Nanobody design against Parabacteroides HicB

The nanobody described here covers a surface of the Parabacteroides pilus assembly protein HicB that is made up of beta strands, neighbouring loops and stretches of helix. Charged and polar side chains lie there alongside aromatic and aliphatic ones.

Target sequence: MEIIAIIEKNENNYYQISSDDELQGCCFGGYGYSVAEAKEDFYKSIQEAKEIITERGDEIPKEAEDIKVSFRYDIPALFNYFDWINVSQFAKRAGVNESKMRQYKAGLAYASETTTKKILKTLQDLSKELQTATL

Starting nanobody: QVQLQESGGGLVQAGGSLRLSCAASGITGEIYSMAWYRQTPGKQRERIAIIKSTGRIKYVDSVKGRFTISRDDAKNTMYLQMNSLIPEDTAVYYCNLRLRRRRVLLRFWGRGTQVTVSS

Backbone model:
Amino acid sequence: MEIIAIIEKNENNYYQISSDDELQGCCFGGYGYSVAEAKEDFYKSIQEAKEIITERGDEIPKEAEDIKVSFRYDIPALFNYFDWINVSQFAKRAGVNESKMRQYKAGLAYASETTTKKILKTLQDLSKELQTATL
Amino acid sequence: QVQLQESGGGLVQAGGSLRLSCAASGITGEIYSMAWYRQTPGKQRERIAIIKSTGRIKYVDSVKGRFTISRDDAKNTMYLQMNSLIPEDTAVYYCNLRLRRRRVLLRFWGRGTQVTVSS
Repeated sequence: MEIIAIIEKNENNYYQISSDDELQGCCFGGYGYSVAEAKEDFYKSIQEAKEIITERGDEIPKEAEDIKVSFRYDIPALFNYFDWINVSQFAKRAGVNESKMRQYKAGLAYASETTTKKILKTLQDLSKELQTATL
Repeated sequence: QVQLQESGGGLVQAGGSLRLSCAASGITGEIYSMAWYRQTPGKQRERIAIIKSTGRIKYVDSVKGRFTISRDDAKNTMYLQMNSLIPEDTAVYYCNLRLRRRRVLLRFWGRGTQVTVSS
């Protein structure tokens, strides 16, 4: 089975991953101080779900033998934290369509890994520019 | 045992209003979220509004500005105020609860309440 997992960053640099997909009443989740850590924790939740099903005396469904996870990013938390950033100008710098970037900020769409990398690179480039800024 | 009971459904004229309630009982553990879903025959259930334990609220575009989700923590009851109803809002509305168990969120459903919006 394929599941969609949404990654969001909380205000304390804490990542949460959740999914609306379920395995016999169990939804998956993950937490961490990095995306990598949160993803690892999310995969552990899949094993926890299988343990819960087995503890109930139920059989693990055949589709659960091959679980594929597609991660997506909930971007509004980023722009809520950096609320001084002009979204349209940031999108131009990132090479992301301005309309899509507004959708990501509004929570109307979730960004792919590729789009998220463009956003992160733009932030990193801005950090370098700020470090070298002179009056 | 966790039980969810919806109420407040019924027949209403287009442009009218309804207020749905979902009473939760038998809760053991930490509430992660409560949500409203709706389903028309032959389609999958659609989440239309969610309120997380943090107070964070989200709506789908088709109901944004017309529907309002709220929660009474003392009564473990969730509400959906539905204004400016249109025939496309006709569906069975389900209450959904997620309880946290370590990493896994246990999902519970109500039995559903029918909402019919006549033209």

Nothing was measured: every structure and outcome below is computed. Residues are numbered sequentially along each chain, not by an antibody scheme. Each mutant is made from, and compared with, the best design so far, called the template. The first template is the starting nanobody, which has no reliably modelled position on HicB.

L105I, in CDR3, is a predicted loss. It moves the side-chain branch closer to the backbone, but neither version is docked with confidence, so contacts cannot explain the difference.

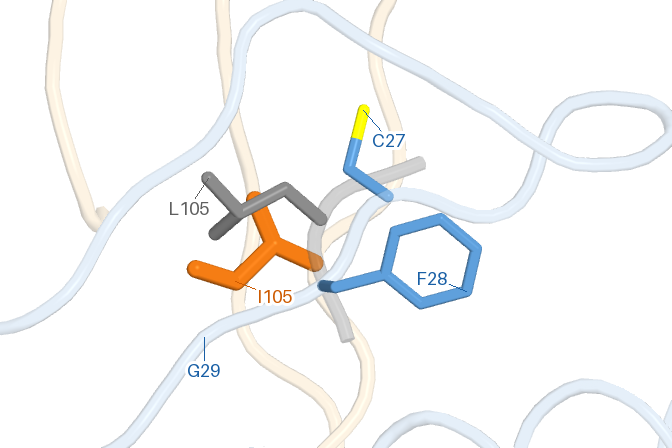
L105I near target C27, F28 and G29, with the old side chain in gray, the new one in orange and target residues in blue. Dashes in these pictures mark polar contacts in a single prediction; the discussion ignores those that don't recur across predictions.

V104F, next door in CDR3, is disfavored by the calculation. A small aliphatic group becomes an aromatic ring, but the placement remains too uncertain to suggest a cause. The starting nanobody stays the template.

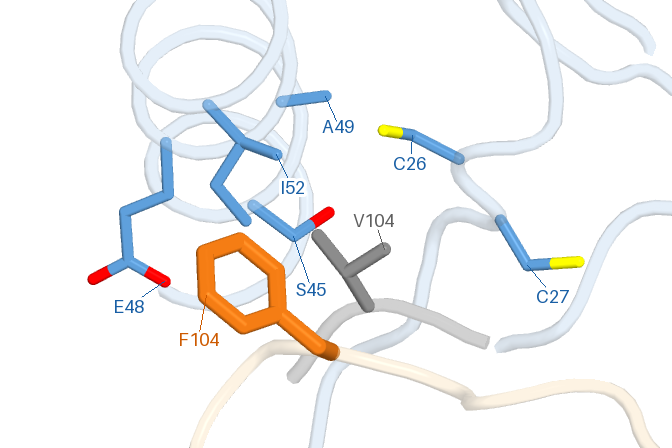
V104F with target C26, C27, S45, E48, A49 and I52.

T54I, in CDR2, brings a large predicted gain and becomes the template. The nanobody now takes a well-defined position, with I54 lying against target E8, K9, N10, Y14, Q16 and Y31 and its backbone hydrogen bonding to target N10 and Q16. Isoleucine lacks threonine's hydroxyl and reaches farther, which probably suits the tyrosine rings and the hydrocarbon parts of the polar side chains on these strands.

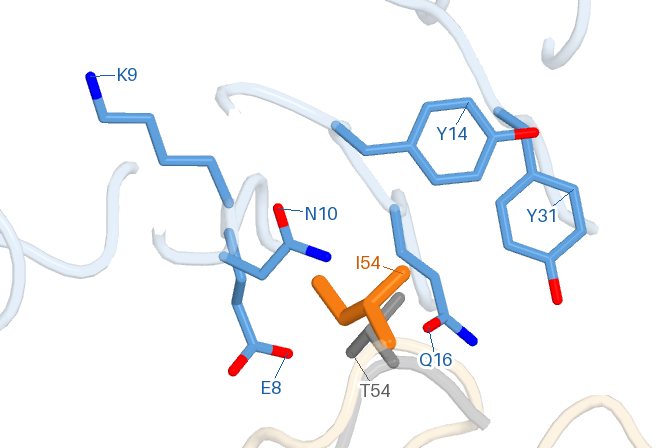
T54I with target E8, K9, N10, Y14, Q16 and Y31, the old binder laid onto the new pose.

With R56Y, in CDR2, predicted affinity falls sharply. R56 forms a salt bridge with target D74, whereas the tyrosine mutant has no dependable docking. A neutral ring cannot replace that charge pairing, which is the likely cause.

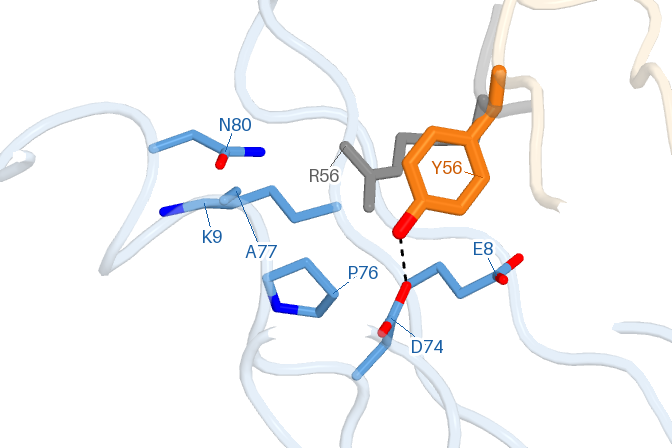
R56Y with target E8, K9, D74, P76, A77 and N80.

The CDR2 mutant S53L is predicted to bind far more weakly. S53 hydrogen bonds to target Q16 and Y31 through its hydroxyl, and to Q16 through its backbone. With leucine the complex becomes uncertain, plausibly because a bulky group with no hydroxyl fits poorly into this polar network.

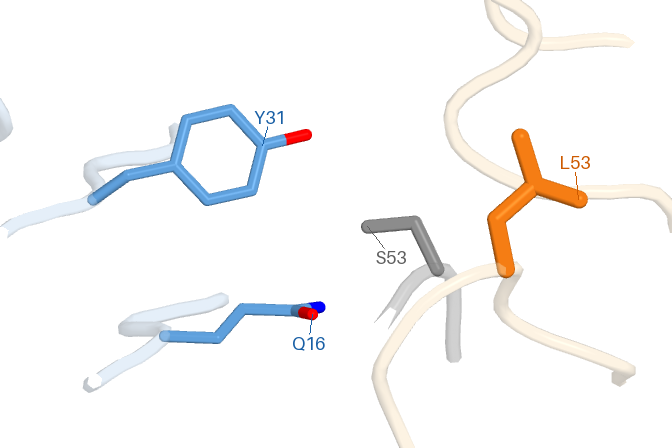
S53L with target Q16 and Y31.

Y32S+R98P+R100I, spanning CDR1 and CDR3, is a large predicted loss. In the template, Y32 rests against target Q16, G29 and Y31 and hydrogen bonds to Q16 and the backbones of I17 and G30. Binder R98 bonds to the target S19 backbone and pairs with D20, while binder R100 leans on target Y31 and pairs with D41. The mutant gives up a ring and both charges, adds a backbone-restricting proline, and cannot be placed reliably. No one edit can be blamed.

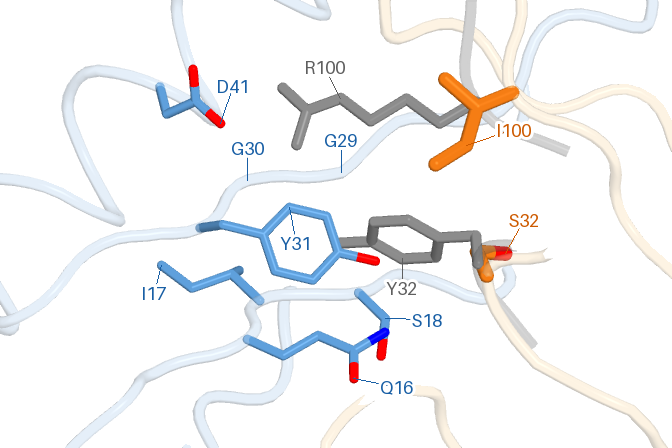
Y32S and R100I with target Q16, I17, S18, G29, G30, Y31 and D41.

I54V, in CDR2, is strongly disfavored by the calculation. Valine is only one carbon smaller, yet the defined complex disappears. Since it is also hydrophobic and branched, isoleucine's extra reach across the patch around target Y14 and Q16 appears to matter.

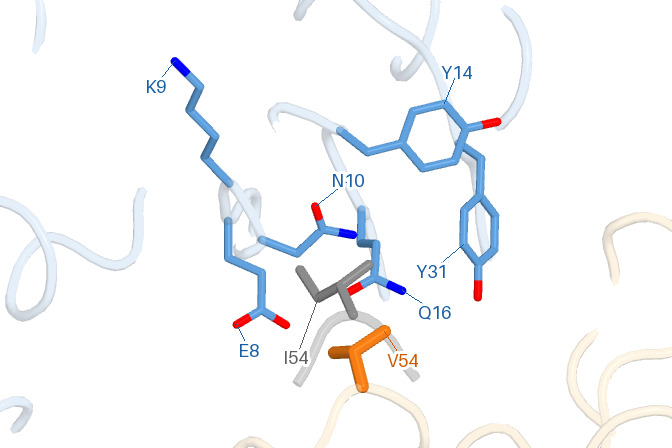
I54V with target E8, K9, N10, Y14, Q16 and Y31.

L105I, now made on the template carrying I54, is predicted to bind more tightly and is kept. Either side chain lies along target C27, F28 and G29, with a main-chain hydrogen bond to C27, so the local contacts do not explain the gain. Elsewhere, binder K58 gains a hydrogen bond to the target G107 backbone and binder D61 meets target L108, suggesting a small shift in seating. The same edit is a predicted loss in the starting nanobody, so its effect depends on the background.

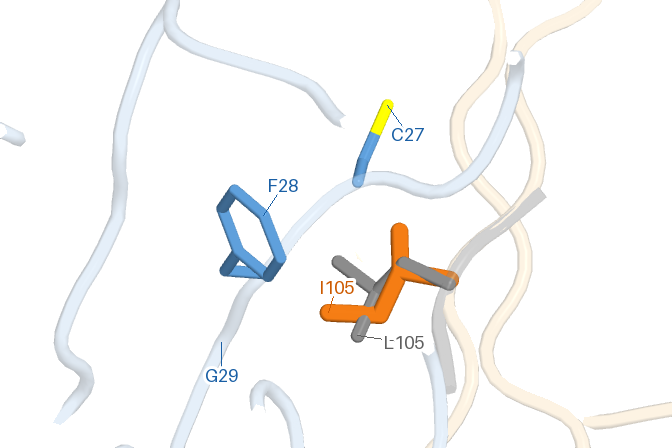
L105I with target C27, F28 and G29.

K52R, in CDR2, leaves predicted affinity about level and is not adopted. Arginine preserves lysine's salt bridge with target E8, which may be why little changes. The packing against E8 is lost, as is the bond from binder K58 to target G107.

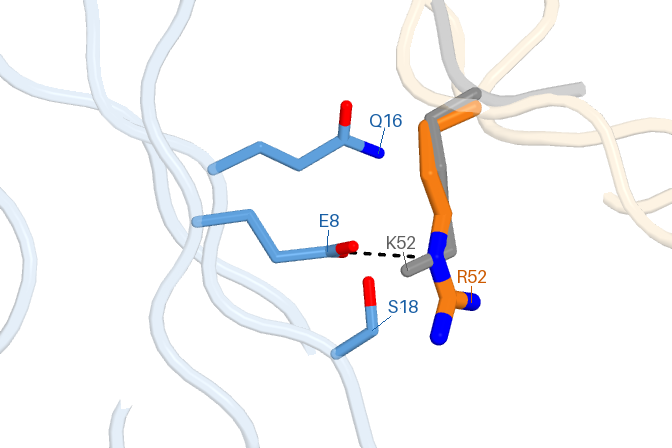
K52R with target E8, Q16 and S18.

K52N+R98L+R103K, across CDR2 and CDR3, gives no clear predicted gain or loss, and the template stands. N52 replaces the salt bridge to target E8 with a hydrogen bond and touches target Q16. L98 loses the bond to the target S19 backbone and only grazes C27. Binder R103 pairs with target D41 and lies against K44, S45 and E48, whereas K103 keeps only E48. Binder V104 also gains contact with target C26, and binder R100 leaves target Y31. The losses may be offset by the new contacts and by moving a positive charge away from target K44.

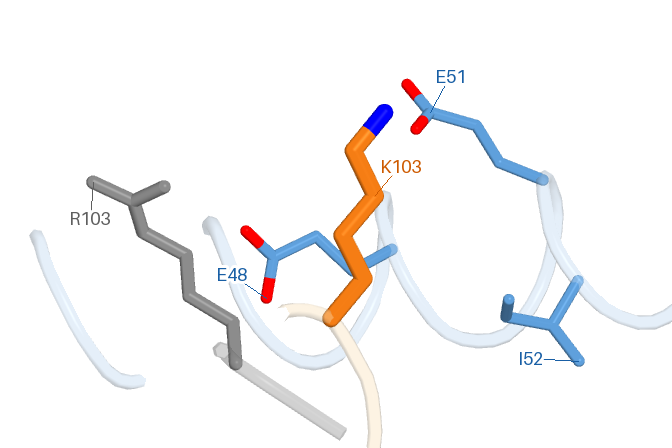
R103K with target E48, E51 and I52, the old binder laid onto the new pose.

For R100K, in CDR3, predicted affinity falls steeply. R100 lies on target Y31 while forming a salt bridge with D41, and the lysine mutant finds no convincing position. Charge alone seems insufficient: arginine's flat guanidinium group can both rest on a ring and hydrogen bond to a carboxylate, a combination that lysine imitates poorly.

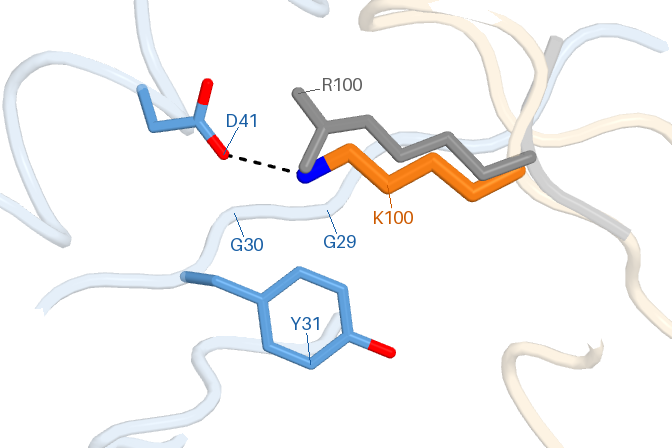
R100K with target G29, G30, Y31 and D41.

K52V, in CDR2, produces a large predicted loss. Lysine's packing and salt bridge with target E8 give way to an unresolved interface. Arginine is tolerated here, as is asparagine alongside other edits, so the need is probably for a polar partner to E8, not strictly a charged one.

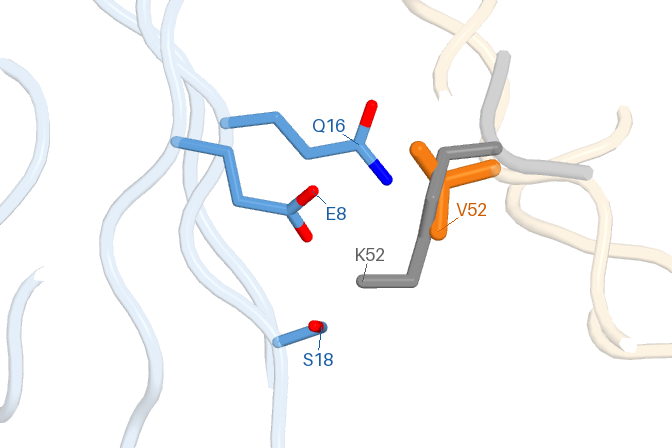
K52V with target E8, Q16 and S18.

S53N+R102H+I105Y, in CDR2 and CDR3, is predicted to bind much more weakly. In the template, S53 bonds to target Q16 and Y31, R102 merely brushes target E48, and I105 fits along target C27 to G29. The mutant has no trustworthy docking. Crowding at binder position 53 or 105 is plausible, but the edits are not tested separately.

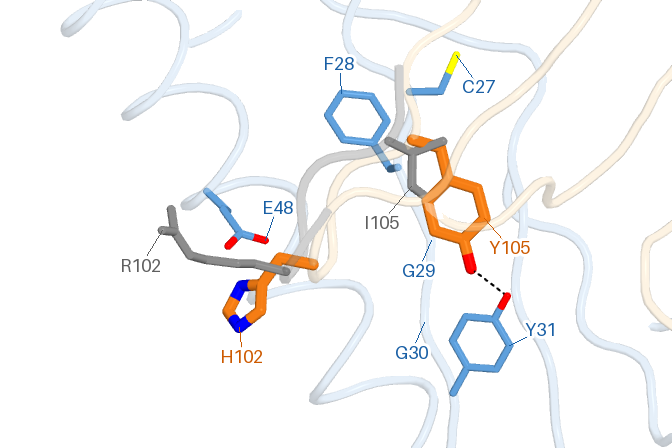
I105Y and R102H with target C27, F28, G29, G30, Y31 and E48.

I54T+R98Q+I105L is heavily disfavored by the calculation. It reverses both retained edits and replaces the CDR3 arginine that bonds to the target S19 backbone. Its placement is as uncertain as that of the starting nanobody, which fits a need for I54, although the other edits may contribute.

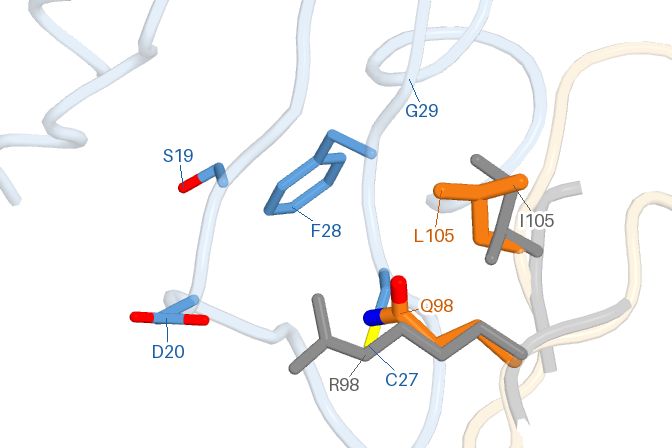
I105L and R98Q with target S19, D20, C27, F28 and G29.

With Y32H+K52R+R56K, in CDR1 and CDR2, predicted affinity rises, and the mutant becomes the template. H32 gives up tyrosine's contact with target G29 and its bonds to the I17 and G30 backbones. Its smaller ring, able to donate and accept hydrogen bonds, instead bonds to and nestles against target Q16, S18 and Y31. Binder R52 and K56 preserve the salt bridges to target E8 and D74, respectively. Binder V104 gains contact with target C26 and A49, while binder I54 loses target N10. The histidine network is a plausible explanation, but the gain belongs to the edits together.

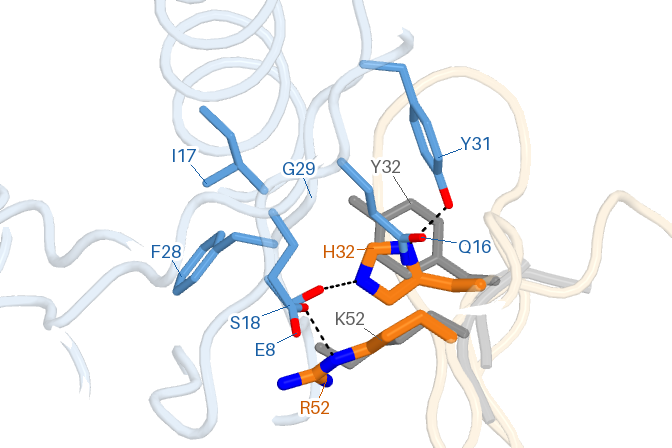
Y32H and K52R with target E8, Q16, I17, S18, F28, G29 and Y31.

I31V, in CDR1, makes essentially no difference to predicted affinity and is not kept. Both side chains only skim target Y31, so there is presumably little contact to lose.

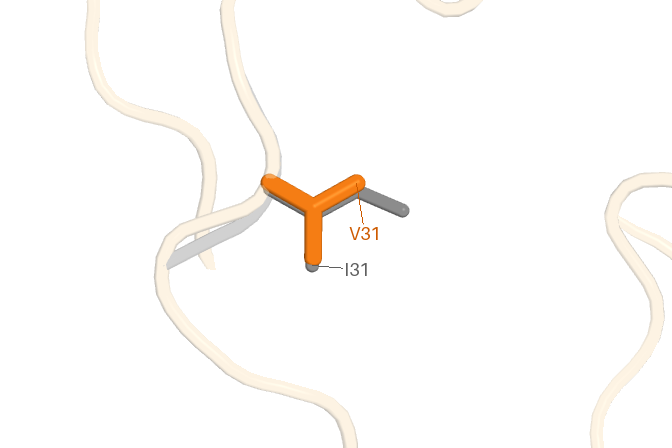
I31V, with no target residue near enough to be drawn.

The best design overall carries Y32H+K52R+T54I+R56K+L105I. It has a confidently modelled interface and is predicted to bind far more tightly than the starting nanobody.

Final sequence: QVQLQESGGGLVQAGGSLRLSCAASGITGEIHSMAWYRQTPGKQRERIAIIRSIGKIKYVDSVKGRFTISRDDAKNTMYLQMNSLIPEDTAVYYCNLRLRRRRVILRFWGRGTQVTVSS

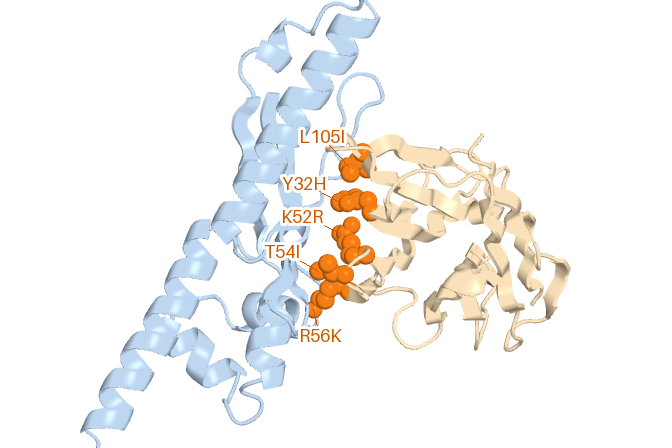
The whole final complex, with the target pale blue, the binder pale orange and the side chains that differ from the start as orange spheres.

On the target's strands, the predictions favor close packing beside a hydrogen-bond network. Binder position 54 does best with isoleucine against target E8, K9, Y14 and Q16. Position 53 favors a small hydroxyl directed at target Q16 and Y31, and position 32 suits a hydrogen-bonding ring, histidine in the best design. In CDR3, branched aliphatic side chains fit the modelled complex, with I105 along target C27 to G29 and V104 against target C26, A49 and I52.

Around these contacts, the predictions favor basic residues facing the target's acids: arginine at binder position 100 for D41, arginine or lysine at 56 for D74, and a basic or at least polar residue at 52 for E8. In the final model, binder R47, K58 and R107 also pair with target D20, D74 and E22, though no mutant tests them. Binder position 31 appears tolerant, as do 98 and 103 in one combination. The edits to avoid, by these calculations, are a shorter side chain at 54, bulk at 53, a nonpolar residue at 52, a neutral ring at 56 and even the conservative change to lysine at 100.